Side-chain requirements for a nanobody against a bacterial eL8-family protein

The target is a protein from Bacillota that contains a ribosomal protein eL8/eL30/eS12/Gadd45 domain. The site considered here spans a helix face, the neighboring strands and loops, and the N-terminus. The binder is a 119-residue nanobody (VHH). All structures and effects on binding described here are computed, not measured.

The target sequence, which may be one domain of the full protein, is: MAMPHRLQTAKARAVGTRQTMRALEKGIAEVVFVAQDAEERVTRPVLELARRRGIPCVPVATMSELGKHCNINVGAATAAILRSELPRRATASG

The starting nanobody is: DVQLVESGGGLVQAGGSLRLSCAASGFTFSDFYMYWGRQAPGKGREWVSGINDDGTPMYYADSVKGRFTISRDNAKNTLYLQMNNLKPEDTALYYCARFKTGSPAGNYWGQGTQVTVSS

The two are predicted to dock like this:
């Protein structure tokens, strides 16, 4: 399992596919995590956008394990660590 | 059938170098992101490095940045890991994997090649 403690302790993260896609669209994702047991239909848009943006993808064995690394009690198909380069008080919309 | 066969491990002194190879068969190698992982004795598995399907490296663990280089040769269906300035902490079973998601499909892992770095 690569980087499990980095996601677990990250101050800014996206959890779940909708948040992960939004972070990629905004250009604020630093690294994306993808659960290997998640359906390809769910993960494919994330992987395609991450590739277009040059954002690394790191596999995690299961959705249950990825959820645990995000400190939630449900599984997650994708997640991301967010860049700290944007100001904290930048846009609150979204 | 999908097969991944790692080679190139061995015993090496600290500061030395090794080049690992992973021969892939049974799938269209050039369609898949590929990864190297490792497992040290008594520790969990960790990903070491990953590479896009076009050969662009996309991920290195912090502990190996600047020392390890991932590469691939899609014409030969082979993944590589060049390991320089090896440290005792790099001692582990090294394995390659293709990145795939979906049910019932899972990742495919090789059996691994042992790297032992003595001080």
């Amino acid at each position: 399992m690569a980087m499990p403690h980095r996601l677990q302790t990250a101050k800014a993260r996206a959890v779940g596919t909708r948040q992960t896609m939004r972070a990629l669209e905004k250009g604020i994702a630093e690294v994306v995590f993808v659960a290997q047991d998640a359906e390809e239909r769910v993960t494919r848009p994330v992987l395609e956008l991450a590739r277009r943006r040059g954002i690394p993808c790191v596999p995690v064995a299961t959705m249950s394990e990825l959820g645990k690394h995000c400190n939630i009690n449900v599984g997650a198909a994708t997640a991301a660590i967010l860049r700290s380069e944007l100001p904290r008080r930048a846009t609150a919309s979204g | 059938d999908v097969q991944l066969v790692e080679s190139g491990g061995g015993l090496v002194q600290a500061g030395g170098s090794l080049r690992l190879s992973c021969a892939a068969s049974g799938f269209t190698f050039s369609d898949f992101y590929m990864y190297w992982g490792r497992q040290a004795p008594g520790k969990g598995r960790e990903w070491v490095s990953g590479i896009n399907d076009d050969g662009t490296p996309m991920y290195y663990a912090d502990s190996v940045k600047g020392r390890f280089t991932i590469s691939r040769d899609n014409a030969k269906n082979t993944l590589y890991l060049q390991m320089n300035n090896l440290k005792p902490e790099d001692t582990a079973l090294y394995y390659c994997a293709r990145f795939k998601t979906g049910s019932p499909a899972g990742n495919y892992w090789g059996q691994g090649t042992q790297v032992t770095v003595s001080s």

Numbering runs sequentially along each chain and follows no antibody scheme. In the starting model, binder Y35 and W47 hydrogen-bond to the backbone of target C57 and P59, respectively, and both rest against P59. Binder Y59 covers target M3 and V58, while binder D53 and D54 form salt bridges with target R51. In CDR3, F99 sits among target V34, L47 and P59, T101 meets target Q36 and T43, G102 pairs with the backbone of target Q36 and A38, and N107 hydrogen-bonds to Q36. Each variant mutates the best binder so far, called the reference, and is compared with it.

The first variant, Y33→D + N107→T, scores far below the starting design. In the reference, Y33 of CDR1 only grazes target L47 and R51, and N107 bonds to target Q36. The variant cannot be placed reliably on the target, so its contacts are unknown. A charge beside the leucine or the loss of the hydrogen bond could each be costly, but the pair does not separate them.

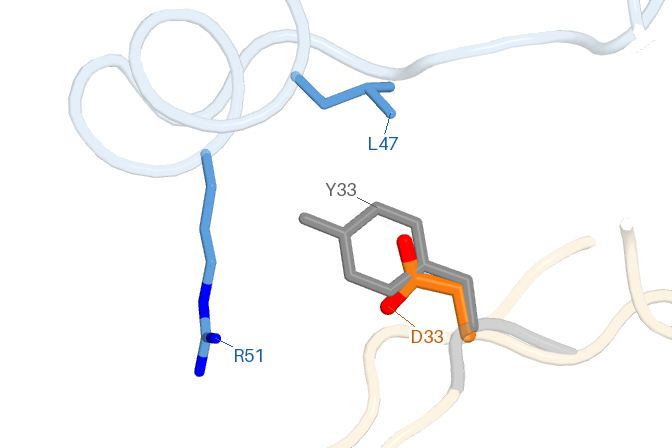
Y33→D is laid onto the reference pose near target L47 and R51, with the old side chain gray, the new one orange and target residues blue. Here and below, any dashes link polar atoms that lie close in one sampled model; only those that persist from model to model count as bonds in the text.

With Y59→R, predicted binding is much weaker. This CDR2 tyrosine lies against target M3 and V58, and no dependable model of the complex emerges with arginine. A flexible, charged side chain is probably a poor substitute for a ring on this nonpolar patch.

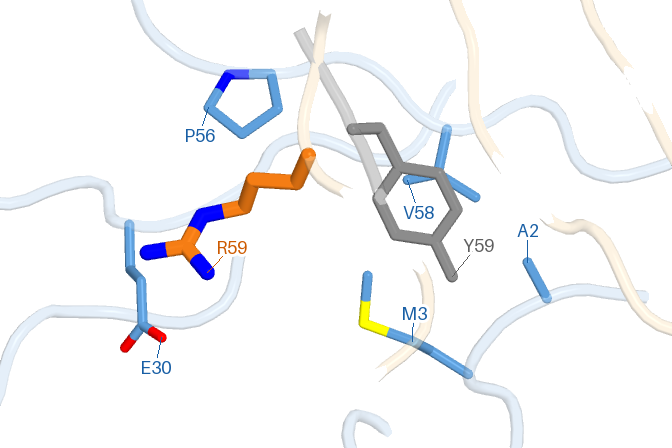
Y59→R is laid onto the reference pose beside target A2, M3, E30, P56 and V58.

F32→Y scores about level with the reference and is not retained. Neither ring makes a lasting contact from this CDR1 position. Binder Y59 picks up contact with target P56, with no evident benefit.

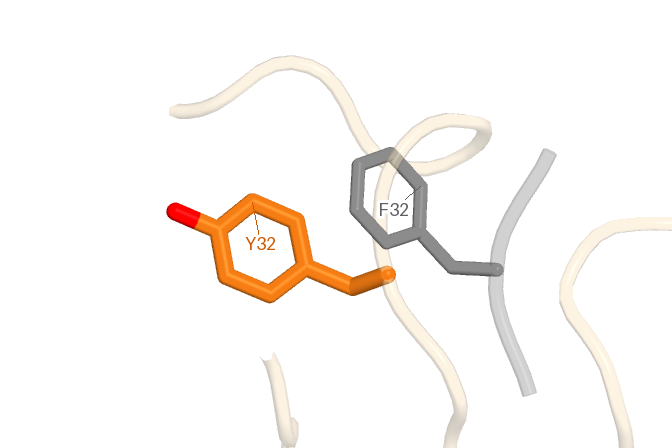
F32→Y is shown with no target residue near enough to draw.

The pair Y33→F + Y59→H comes out far behind in the prediction. It removes a hydroxyl near target L47 and R51 and substitutes a smaller, more polar ring for the one covering target M3 and V58. The binding geometry becomes uncertain, and neither mutation can be blamed individually.

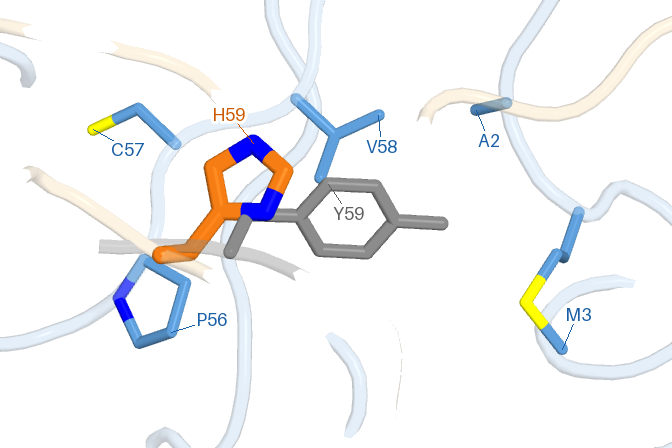
Y59→H is shown with target A2, M3, P56, C57 and V58.

Y59→W + F99→G gives a large predicted loss. One mutation enlarges the ring over target M3 and V58, and the other deletes the ring among target V34, L47 and P59. Emptying that hydrophobic site is a plausible cause, although the tryptophan may contribute and there is no reliable structure to inspect.

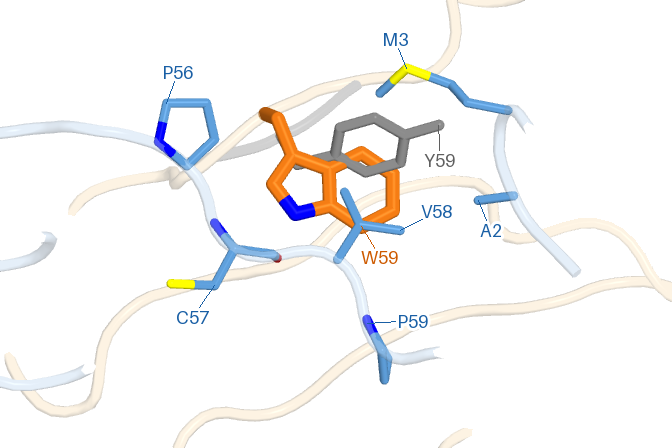
Y59→W is laid onto the reference pose near target A2, M3 and P56 through P59.

M58→L is computed to be strongly unfavorable. The CDR2 methionine only brushes target P56 and C57, yet the leucine variant has no well-defined placement. Such light contacts do not explain so large an effect.

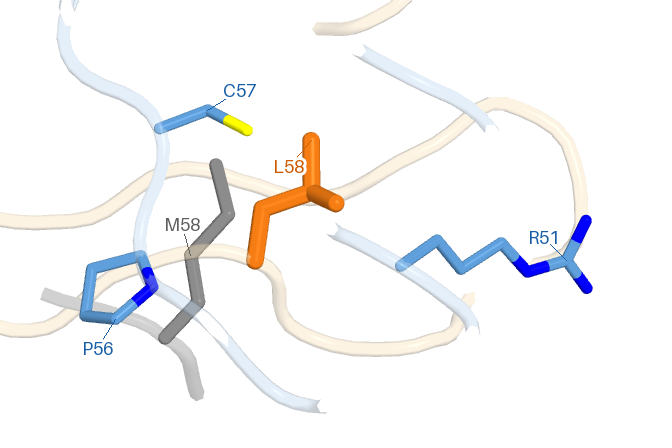
M58→L appears beside target R51, P56 and C57.

K100→H scores far below the reference. This CDR3 lysine lies just within reach of target Q36 and E40, whereas the histidine variant cannot be positioned with confidence. Histidine is shorter and mostly neutral, so it may forfeit an attraction to the glutamate.

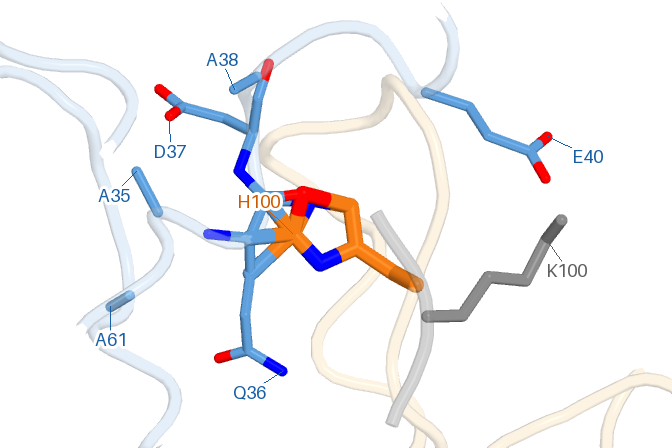
K100→H is shown with target A35 through A38, E40 and A61.

D53→E leaves predicted binding essentially unchanged, and the starting design remains the reference. The CDR2 aspartate forms a salt bridge with target R51, while the longer glutamate holds no steady contact. This suggests that the bridge contributes little, perhaps because binder D54 also pairs with that arginine.

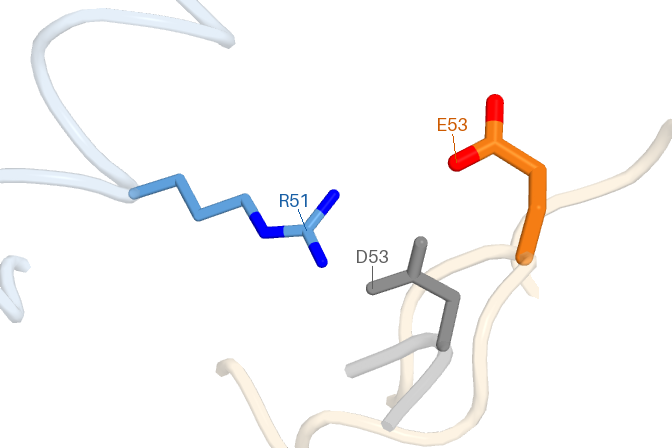
D53→E is shown next to target R51.

Y33→V + N52→W comes out ahead in the prediction and becomes the reference. Valine gives up the tyrosine's marginal contact with target L47 and R51. In CDR2, where N52 had no consistent partner, W52 now lies against target R51. An indole suits arginine because it can cover both the aliphatic stem and the flat, charged tip. The smaller valine may also make room for it, but the gain can only be assigned to the pair.

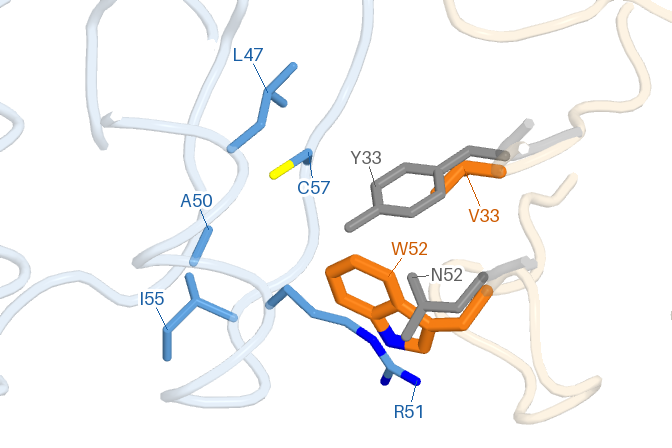
N52→W and Y33→V are shown with target L47, A50, R51, I55 and C57.

On this background, Y59→W + T101→L makes predicted binding much weaker. Binder W59 keeps target M3 and V58, adds P56 and hydrogen-bonds to the C57 backbone. Binder L101, however, exchanges the threonine's contacts with target Q36 and T43, including the T43 hydrogen bond, for L47 and R51. The nanobody shifts, and its G102 loses backbone pairing with target Q36 and A38. The added contacts apparently cannot make up for dislodging CDR3.

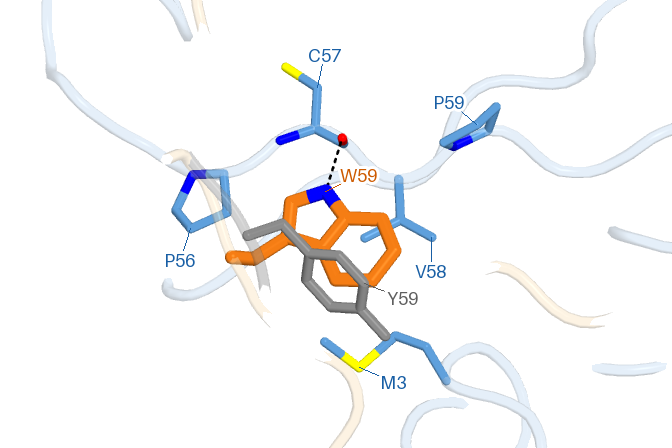
Y59→W is shown against target M3 and P56 through P59.

Y59→S scores below the reference. Serine touches target P56 but leaves the tyrosine's partners, M3 and V58. Binder Y35 and W47 also lose their hydrogen bonds to the target strand, although W47 gains contact with target V58 and binder T101 bonds to the target A38 backbone. The tyrosine may therefore help hold its neighbors in register along the strand.

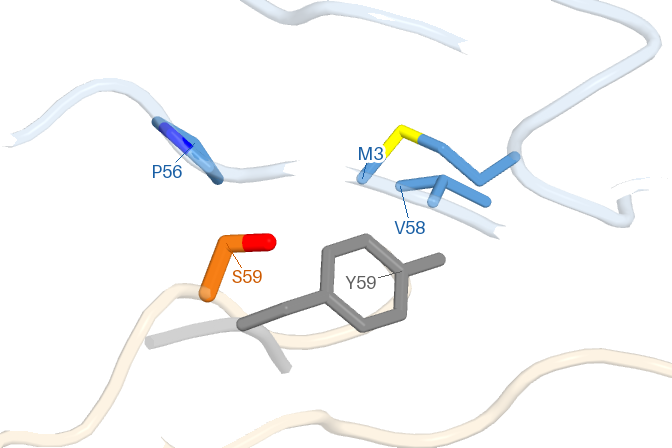
Y59→S appears with target M3, P56 and V58.

F99→V produces a large predicted loss. The phenylalanine fills the space among target V34, L47 and P59, and with valine the complex has no trustworthy geometry. Since valine is also nonpolar, this single mutation suggests that the site needs the ring's reach and area as well as its hydrophobicity.

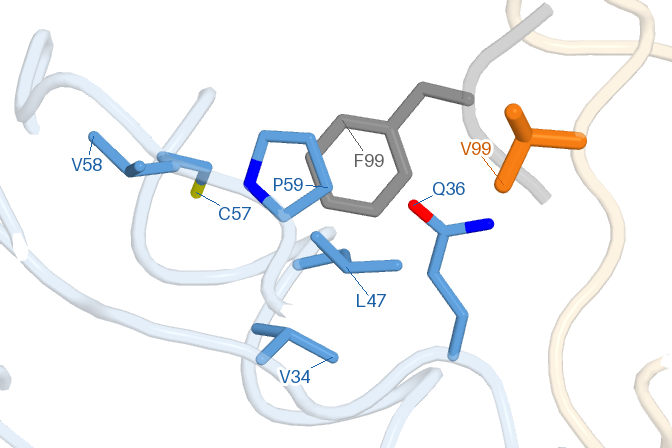
F99→V is shown among target V34, Q36, L47 and C57 through P59.

Y59→F + F99→Y is computed to be highly unfavorable. The ring over target M3 and V58 loses a hydroxyl, the ring among target V34, L47 and P59 gains one, and no convincing bound arrangement results. Burying a polar group at binder position 99 could be responsible, but neither mutation is tested alone.

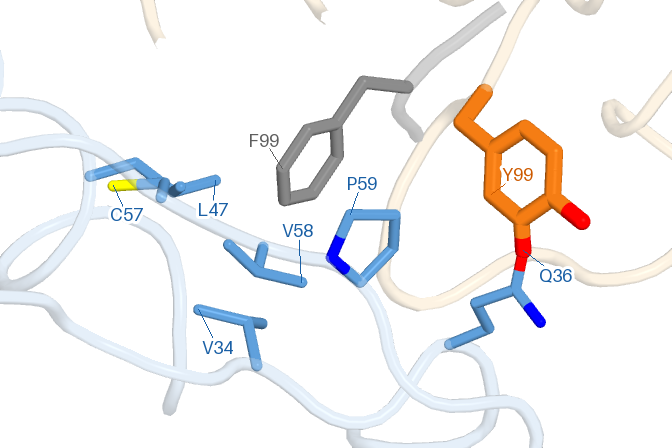
F99→Y is shown among target V34, Q36, L47 and C57 through P59.

M58→Y comes out far behind in the prediction. In the current reference the methionine rests against target P56 and C57, and the tyrosine variant's placement is unresolved. Together with the leucine result, this suggests that a slender, flexible chain fits where a branched or aromatic one does not.

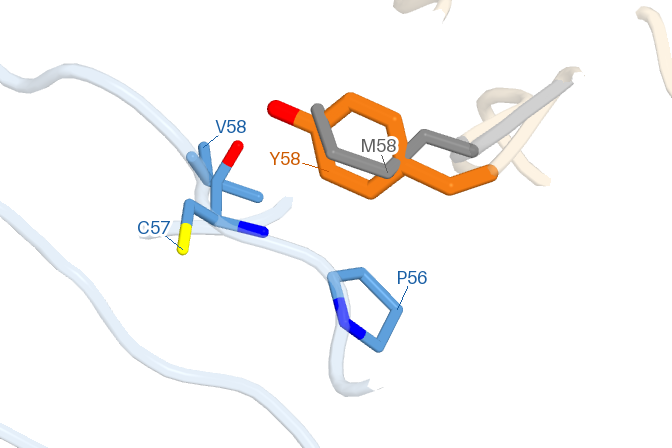
M58→Y is laid onto the reference pose beside target P56, C57 and V58.

For W52→E + T101→F, predicted binding is far weaker. Glutamate removes the indole from target R51, and phenylalanine replaces the small residue that fits against target Q36 and hydrogen-bonds to T43. No reliable complex shows whether E52 could pair with the arginine, and either mutation could account for the loss.

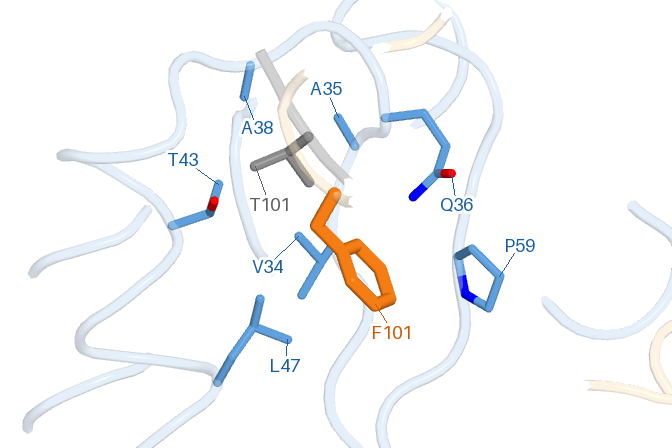
T101→F is shown with target V34 through Q36, A38, T43, L47 and P59.

G102→Y is computed to be unfavorable. The glycine's backbone bonds to target Q36 and A38 give way to glancing tyrosine contacts with target E40 and R51. As the binder moves, its T101 loses contact with Q36 and its bond to T43, and its M58 leaves target C57. Binder K100 gains hydrogen bonds to the Q36 and A38 backbone, evidently without compensating. Glycine probably permits a close approach that a large side chain obstructs.

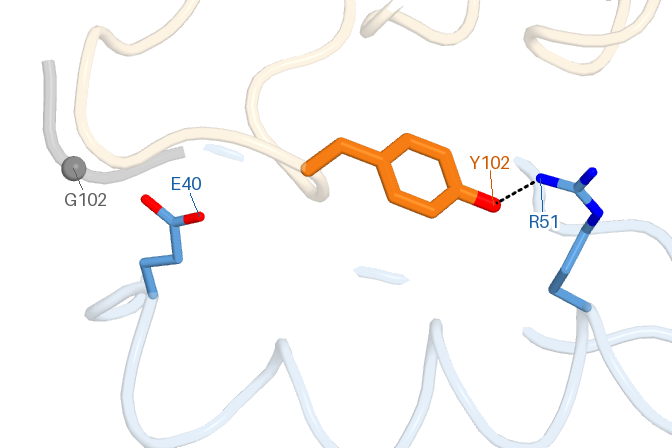
G102→Y is shown near target E40 and R51, with the old binder laid onto the new pose.

A105→S is neutral in the prediction and is not carried forward. Neither residue engages the target steadily from this part of CDR3, which is consistent with the added hydroxyl making little difference.

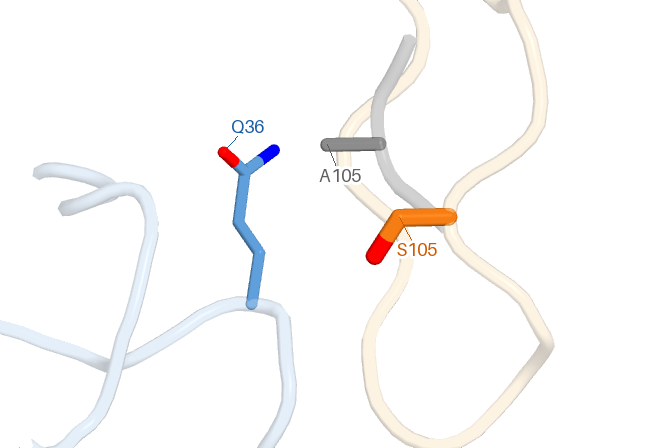
A105→S is shown with target Q36.

G106→Y scores above the reference and replaces it. Neither residue has a persistent target contact, but other CDR3 residues gain some: the backbones of R98 and K100 hydrogen-bond to target Q36, and F99 reaches target V58. The benefit seems indirect, possibly because replacing a flexible glycine steadies the loop in a suitable shape.

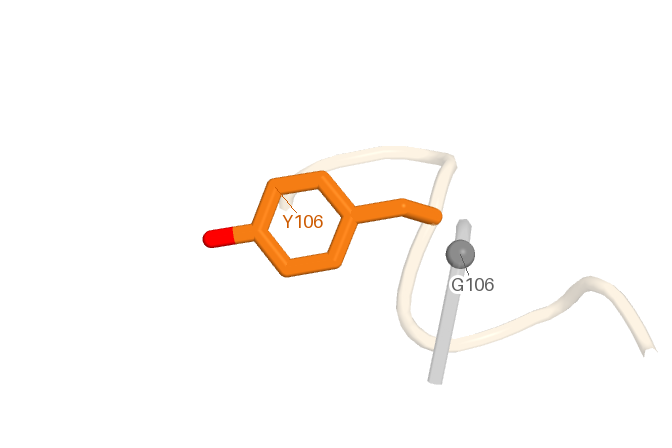
G106→Y is shown with no target residue close enough to include.

D53→W yields a predicted gain and is kept. The salt bridge to target R51 is exchanged for packing against both L47 and R51. Binder W52 adds contact with target A50 and binder T56 hydrogen-bonds to R51, while binder R98, K100 and S103 lose backbone bonds to target Q36. Given that glutamate makes no difference here, covering the helix appears more useful than supplying another negative charge.

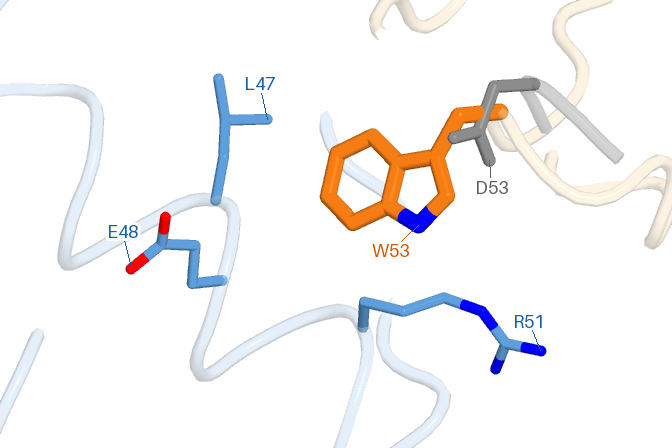
D53→W is shown against target L47, E48 and R51.

The best design overall carries Y33→V + N52→W + D53→W + G106→Y. It comes out far ahead of the start in the prediction, and its interface is modelled with confidence.

Its sequence is: DVQLVESGGGLVQAGGSLRLSCAASGFTFSDFVMYWGRQAPGKGREWVSGIWWDGTPMYYADSVKGRFTISRDNAKNTLYLQMNNLKPEDTALYYCARFKTGSPAYNYWGQGTQVTVSS

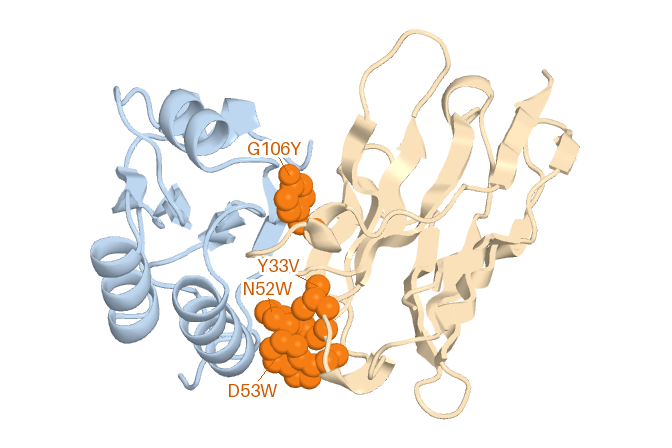
The whole final complex is shown with the target pale blue, the binder pale orange and the side chains that differ from the start as orange spheres.

On the target helix, the predictions favor broad aromatic side chains supported by polar partners. Binder W52 and W53, modelled with valine at position 33, cover target L47 and R51, while binder D54 supplies a salt bridge and T56 a hydrogen bond to the same arginine. Along the target strand, the favored arrangement keeps the hydrogen bonds from binder Y35 and W47 to the backbone, a flexible methionine at 58 against target P56 and C57, and a tyrosine at 59 over target M3 and V58. Between helix and strand, binder F99 provides a large nonpolar ring.

Around the target's Q36 loop, the predictions favor binder K100, which forms a salt bridge with target E40 in the final model, the small hydrogen-bonding T101, and G102 for backbone pairing. They also favor tyrosine at binder position 106, although it has no steady contact of its own. They disfavor shrinking F99, replacing Y59 with a charged or small residue, putting leucine or tyrosine at 58, exchanging K100 for histidine, and adding bulk at 102. Larger hydrophobic residues at 101 also look best avoided, although that evidence comes only from paired mutations.